The binder covers an exposed strand and neighbouring aromatic patches on its target, a Proteus protein annotated as containing a membrane lipoprotein lipid attachment site. All structures, and every gain, loss or lack of effect described here, are computed rather than measured.

Target: MKKILFIISVIFVLSGCQTEAKFKKNMNSWVGKDIGDLVDLWGYPDNERYLKNGNTVYIYSSVGTFITPSNTTYNTRGNVYGNNYYSTTTATTTGGFPITFNCTVSIEFNKKDIIRKVRWKGNNCVSY

Starting 74-residue minibinder: PNPYFEFKGMNAEDDPEMQEAMEEMMEEMQRRYEELERSGELTPEAIEELGRSYHARLWDGAMNPEALRAARRQ

Folding the sequences together gives this model.
Amino acid sequence: MKKILFIISVIFVLSGCQTEAKFKKNMNSWVGKDIGDLVDLWGYPDNERYLKNGNTVYIYSSVGTFITPSNTTYNTRGNVYGNNYYSTTTATTTGGFPITFNCTVSIEFNKKDIIRKVRWKGNNCVSY
Amino acid sequence: PNPYFEFKGMNAEDDPEMQEAMEEMMEEMQRRYEELERSGELTPEAIEELGRSYHARLWDGAMNPEALRAARRQ
């Protein structure tokens, strides 16, 4: 039946529209699981925090920085002062602006290694 | 090296297949950036779309390696 092929095509389109929802679902699916299983999959955290209630927080961060194209022009001027040559080079740069994408995920787990809470923030916390 | 994009995030230690897949995505992104530049289509909007898409794919692949491995086997 060609309906299976049509359903697959529709799923591709919908997945592109639901990237934030998929991320939330993936993150929430960790609650109640063992932190060791998450570390086995994600690796070691970038930072740790220790809470007064005895829980630990693992922090995972991702930063992607794009730099717009830039154009640098070098101008060198030389001057003679008596028997000495003196020169100065200046550089003029246009463009080169940073555009940053980031996502930070915090995984809170208890002393029994059970994930209790997953939180995130950033301008690009999405899944495909 | 990519002079136009830096990515810092999780590394799947002891997973060479994952590291190779992430490097391939970085190389693909670099090729698409250069193509846009060569064609004169490198606008701020195109750069933002490119960077947003590849940051998300790299990050998602690192967090969900089973899905990335399945996609590569296709």
């Amino acid at each position: 039946m060609k309906k299976i092929l049509f359903i697959i095509s529709v799923i591709f389109v919908l997945s592109g529209c639901q990237t934030e929802a998929k991320f939330k679902k993936n993150m929430n699916s960790w609650v109640g699981k063992d932190i060791g299983d998450l570390v086995d999959l994600w690796g070691y955290p970038d930072n740790e925090r220790y809470l007064k209630n005895g829980n630990t927080v693992y922090i995972y961060s991702s930063v992607g920085t794009f730099i717009t194209p830039s154009n640098t022009t070098y101008n060198t001027r030389g001057n003679v002062y008596g028997n000495n040559y003196y020169s100065t080079t200046t550089a003029t740069t246009t463009g080169g602006f940073p555009i940053t994408f980031n996502c930070t995920v915090s995984i809170e787990f208890n002393k029994k290694d059970i994930i209790r809470k997953v939180r995130w923030k950033g301008n690009n916390c999405v899944s495909y | 090296p990519n002079p136009y994009f830096e990515f810092k995030g999780m590394n799947a230690e002891d997973d060479p297949e994952m590291q190779e897949a992430m490097e391939e995505m970085m190389e693909e992104m670099q090729r698409r950036y250069e193509e846009l530049e060569r064609s004169g289509e490198l606008t701020p909007e195109a750069i933002e779309e490119l960077g947003r898409s590849y940051h998300a794919r790299l990050w998602d692949g690192a967090m969900n390696p089973e899905a990335l491995r399945a996609a590569r086997r296709q």

Binder Tyr4, Glu6 and Lys8 pair through their backbones with target Ile67, Thr65 and Val63. Binder Phe5, Met29, Tyr33, Ile47 and Leu50 surround target Phe66. The binder's second helix runs past target Phe101 and Asn124 to Leu41 and Trp42. Each mutant is made from and compared with the incumbent, the best design so far.

The first mutant, K8D/L42I/G51S/R52S, is predicted to bind much more weakly. It cannot be placed reliably, so its contacts are unknown. In the incumbent, Arg52 lies against target Phe101 and hydrogen-bonds to the backbone of target Asn123, a reach that serine probably lacks.

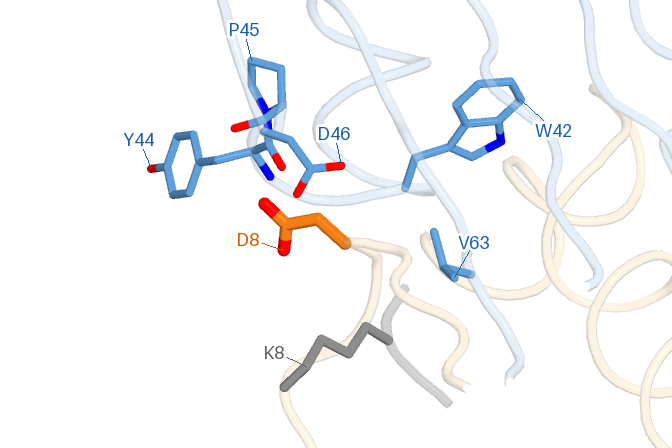
K8D overlaid on the earlier pose, with the old side chain gray, the new one orange, and target residues including Asp46 and Val63 blue. Each close-up shows one of several predicted models, with close polar atoms joined by dashes; the discussion ignores those that don't recur across predictions.

F5L/G9A/L50V/A56T greatly reduces predicted binding and leaves the pose uncertain. Binder Phe5 and Leu50 both meet target Phe66, so smaller replacements may loosen that cluster. Binder Ala56, against target Tyr128, becomes a branched residue less suited to a helix.

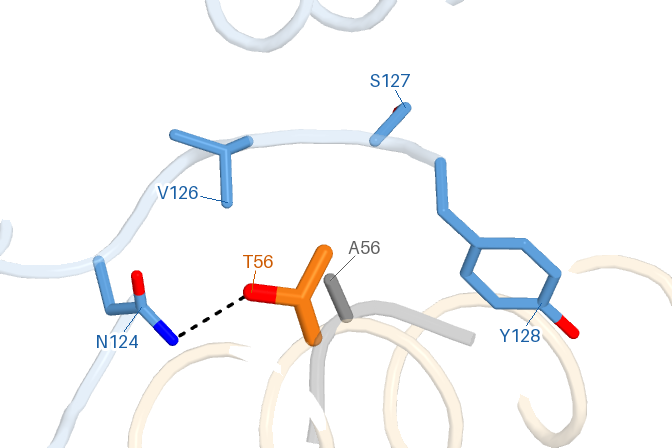
A56T near target Asn124, Ser127 and Tyr128.

With F5H/K8M/D60S, predicted binding is sharply reduced. No dependable complex emerges. Histidine would put a more polar ring beside target Phe66, and serine may not reproduce the hydrogen bonds from binder Asp60 to target Ser127 and the Tyr128 backbone.

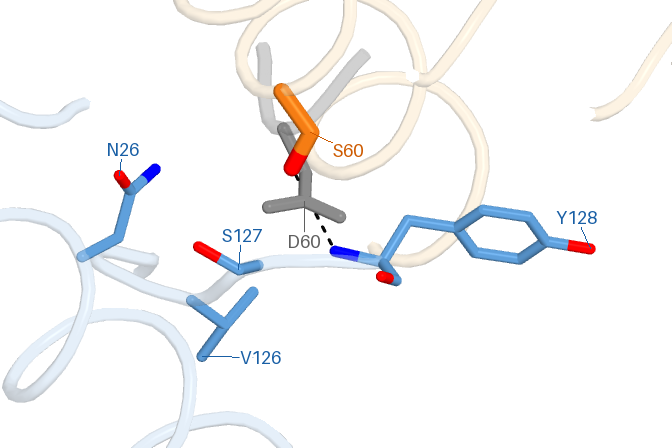
D60S near target Ser127 and Tyr128.

F7H/G9T/P44I/L50Y is predicted to bind far more weakly. Binder Phe7 and Gly9 only graze the target strand, and Pro44 makes no lasting contact. Added bulk at binder position 9, or at position 50 beside target Phe66, could cause crowding, but the model is too uncertain to tell.

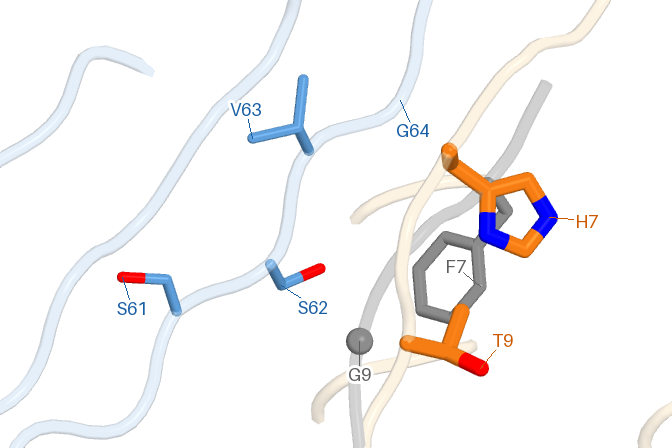
F7H and G9T overlaid on the earlier pose, beside target Ser61 to Gly64.

M10W/I47E/W59T strongly reduces predicted binding. Its placement is unresolved, but each change alters a hydrophobic contact. The mutant enlarges the residue against target Trp42, brings charge toward target Phe66 and Pro69, and removes the indole lying over target Tyr60 to Ser62 and Cys103.

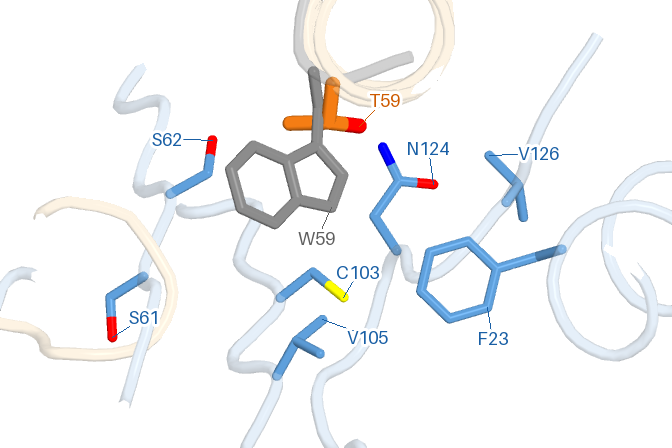
W59T overlaid on the earlier pose, near target Phe23, Ser62 and Cys103.

K8T/H55A is predicted to bind much more weakly, with no trustworthy pose. Binder His55 hydrogen-bonds to target Ser62 and Asn124 while resting on target Phe101. Alanine cannot form this bridge, although the strand change may also contribute.

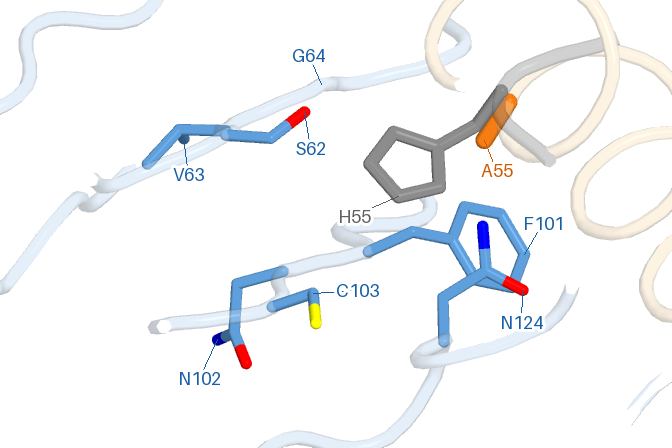
H55A among target Ser62, Phe101 and Asn124.

For Y4F/E6N/F7M/W59F, predicted binding is reduced. The new contacts cannot be assigned. Binder positions 4 and 6 pair through backbone atoms, which the replacements retain, so the smaller ring at position 59, over target Ser62 and Cys103, is one plausible cause.

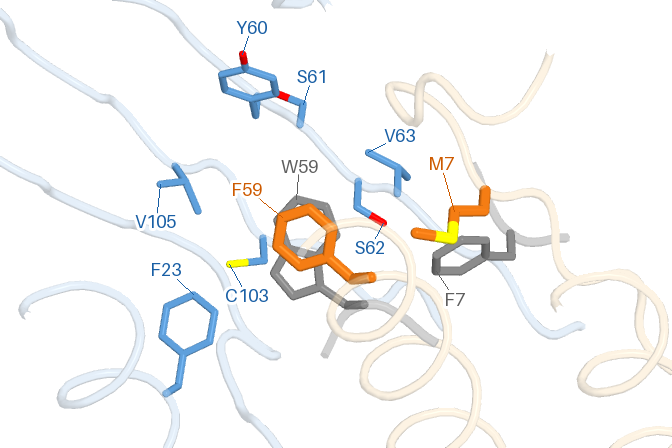
W59F and F7M near target Tyr60, Ser62 and Val63.

Y4F/E6L/R52F/W59N is predicted to bind far more weakly and lacks a credible pose. Phenylalanine cannot supply the side-chain hydrogen bonding of binder Arg52, and asparagine lacks the broad face of binder Trp59. Either loss could matter. The starting design remains the incumbent.

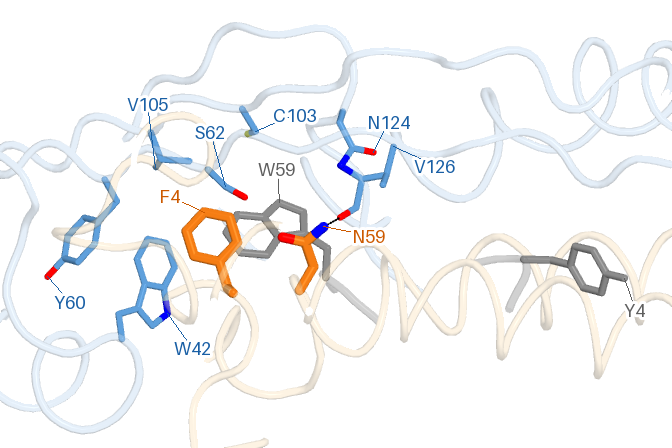
W59N and Y4F, with target Trp42, Tyr60 and Ser62.

P3F/P65R is predicted to bind more tightly and becomes the incumbent. Binder Pro3 has no stable contact, whereas Phe3 rests on target Phe66 and Pro69. At binder position 65, proline's packing against target Leu41 gives way to a backbone hydrogen bond, plausibly because arginine has the amide hydrogen that proline lacks. Binder Met10 also gains backbone hydrogen bonds with target Asp46 and Ser61, though some packing elsewhere is lost. Neither change can be credited alone.

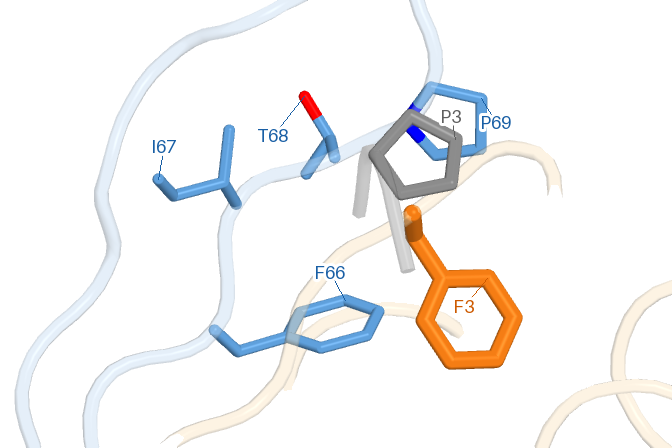
P3F beside target Phe66 and Pro69, with the old binder overlaid on the new pose.

Y33A/E41P reduces predicted binding. Binder Tyr33 reaches from the first helix to target Pro69, and alanine loses that contact. Binder position 41 stays off the interface, although proline could strain its loop.

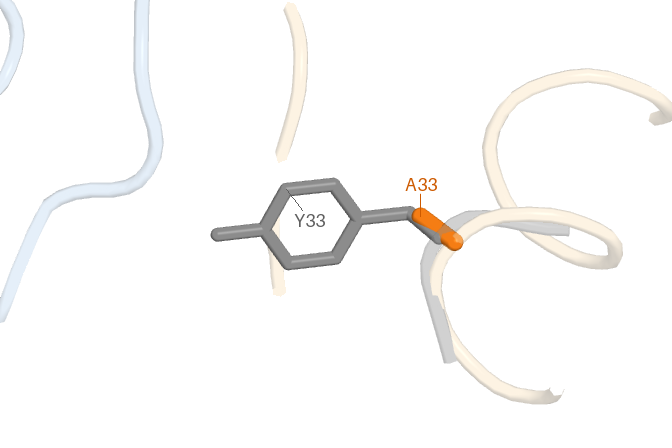
Y33A, with the old binder overlaid on the new pose and no target residue near enough to draw.

E48M/R52P is predicted to bind much more weakly, and its position on the target is uncertain. Both original residues lie against target Phe101, and Arg52 also hydrogen-bonds to target Asn123 and Asn124. Proline removes that side chain and probably disrupts the second helix.

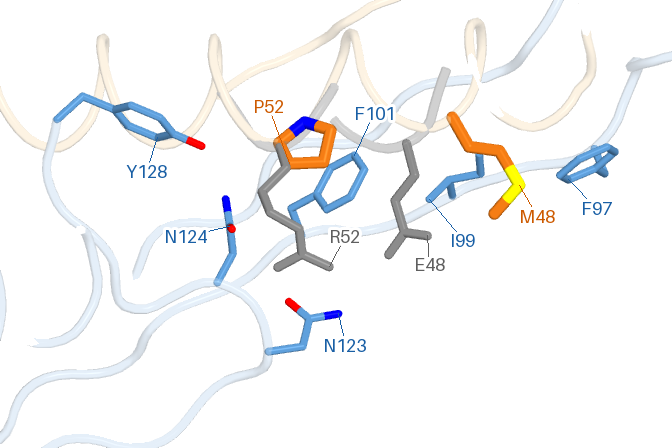
R52P and E48M near target Phe101, Asn123 and Asn124.

With E6L/N11S/E49L, predicted binding is reduced. Binder Leu6 keeps the backbone pairing with target Thr65. In the binder loop, Ser11 trades a hydrogen bond to the target Tyr44 backbone for one from its own backbone to target Asp46. Binder Leu49 loses glutamate's hydrogen bond to target Tyr128, so altered polar contacts may be responsible.

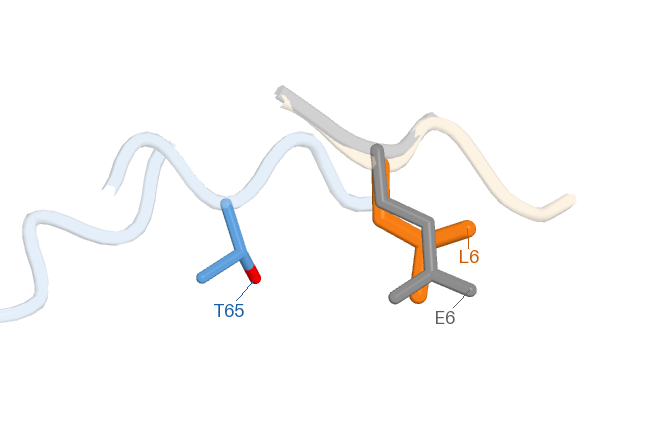
E6L beside target Thr65.

Y4I/M26Y/D60E improves predicted binding, and all three changes are carried forward. Binder Ile4 keeps the backbone pairing with target Ile67, and its branched side chain generally suits a strand. Binder Tyr26 has no persistent contact, and Glu60 only brushes target Tyr128. Binder Tyr33 regains target Phe66, but the contacts offer no clear explanation.

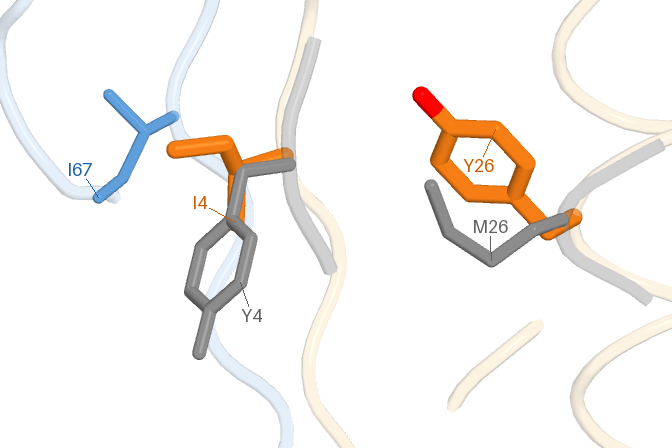
Y4I and M26Y, with target Ile67.

I4V/E6K/L50I/N64D is predicted to bind more weakly. The strand pairing persists, binder Ile50 still meets target Phe66, and position 64 remains marginal to target Leu41. These contacts do not explain the decline.

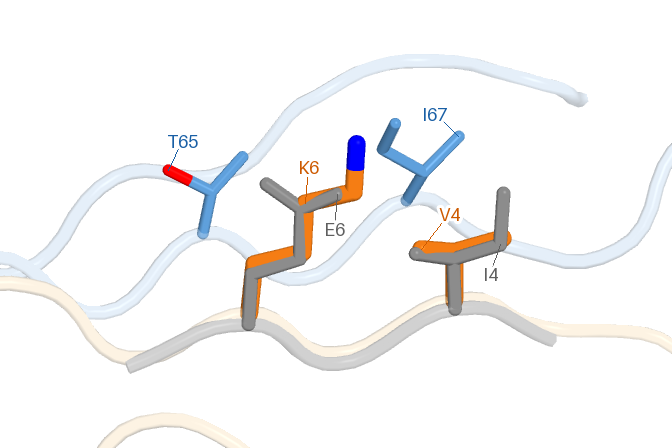
I4V and E6K beside target Ile67 and Thr65.

A21L/L58M/M63V/E66G is predicted to bind more tightly and replaces the incumbent. Binder Val63 still rests on target Trp42, but loses the backbone hydrogen bond to it and methionine's contact with target Met27. Binder Gly66 gains a backbone hydrogen bond with target Leu41, perhaps because glycine allows a closer approach. Binder Trp59 exchanges target Tyr60 and Cys103 for Trp42. Positions 21 and 58 stay off the interface, though indirect contributions are possible.

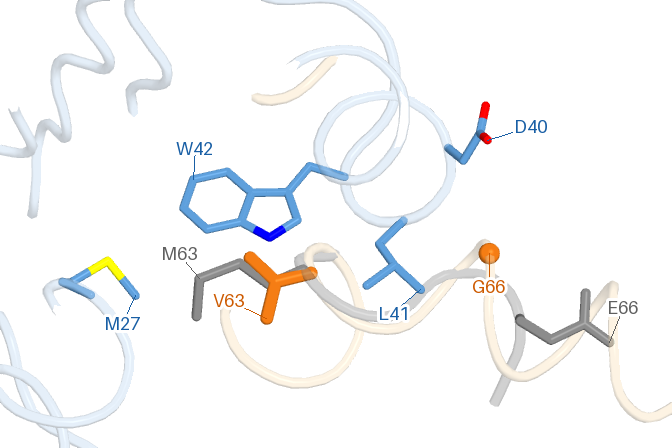
M63V and E66G near target Met27, Leu41 and Trp42.

For E6N/H55A, predicted binding is reduced. Binder Asn6 preserves the pairing with target Thr65, whereas Ala55 touches only target Phe101 and loses the hydrogen bonds to target Ser62 and Asn124. Together with the earlier H55A mutant, this suggests that the histidine matters, although neither isolates it.

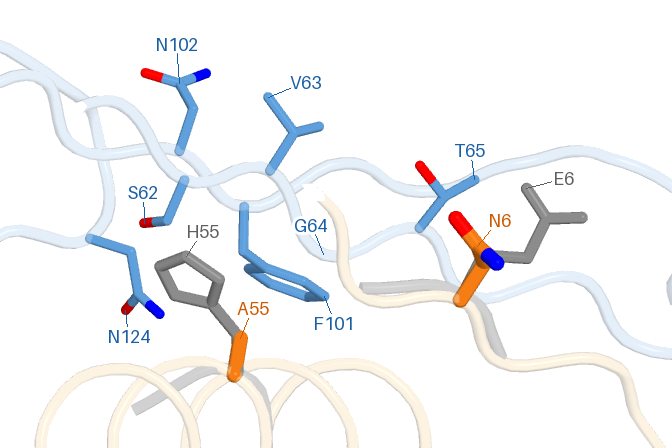
H55A and E6N near target Ser62, Thr65, Phe101 and Asn124.

I4T/E48K/L50I/R65Q is predicted to bind more weakly. Binder Thr4 keeps its backbone pairing but no longer packs against target Ile67, and binder Ile50 loses target Phe66. Binder Gln65 lacks arginine's hydrogen bonds to the backbones of target Leu41 and Trp42, while binder Lys48 retains target Phe101. The cost may be spread across these losses.

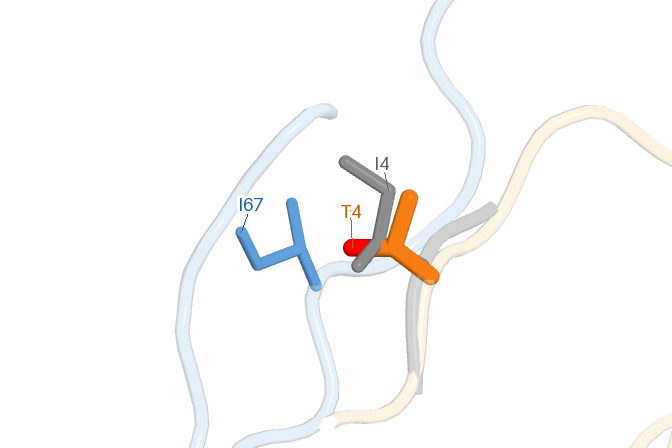
I4T beside target Ile67.

The best design overall is the incumbent carrying P3F, Y4I, A21L, M26Y, L58M, D60E, M63V, P65R and E66G. It is predicted to bind much more tightly than the start, with a confidently modelled interface.

Final sequence: PNFIFEFKGMNAEDDPEMQELMEEMYEEMQRRYEELERSGELTPEAIEELGRSYHARMWEGAVNRGALRAARRQ

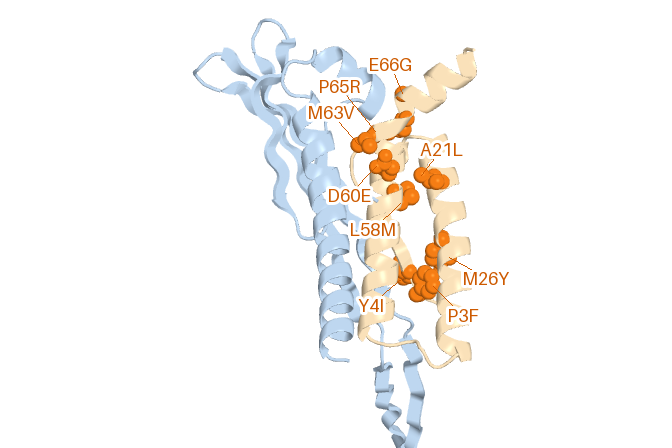
The final complex, with the target pale blue, the binder pale orange and side chains that differ from the start as orange spheres.

The predictions favor a binder strand whose positions 4, 6 and 8 pair with the target backbone, followed by Met10 against target Trp42 and Tyr60. Target Phe66 and Pro69 suit a hydrophobic cover, supplied by aromatic binder residues at 3, 5 and 33 together with Met29, Ile47 and Leu50. In the binder's second helix, the favored residues are Arg52 and His55, which combine packing against target Phe101 with hydrogen bonds to target Asn124, and the large aromatic Trp59. Further along, binder Val63 rests on target Trp42, while Arg65 and Gly66 offer backbone hydrogen bonds to target Leu41.

Because every mutant combines changes, these preferences are inferences. The predictions argue against shrinking binder Arg52, His55 or Trp59, placing proline within the second helix, and thinning or adding charge to the cover over target Phe66 and Pro69.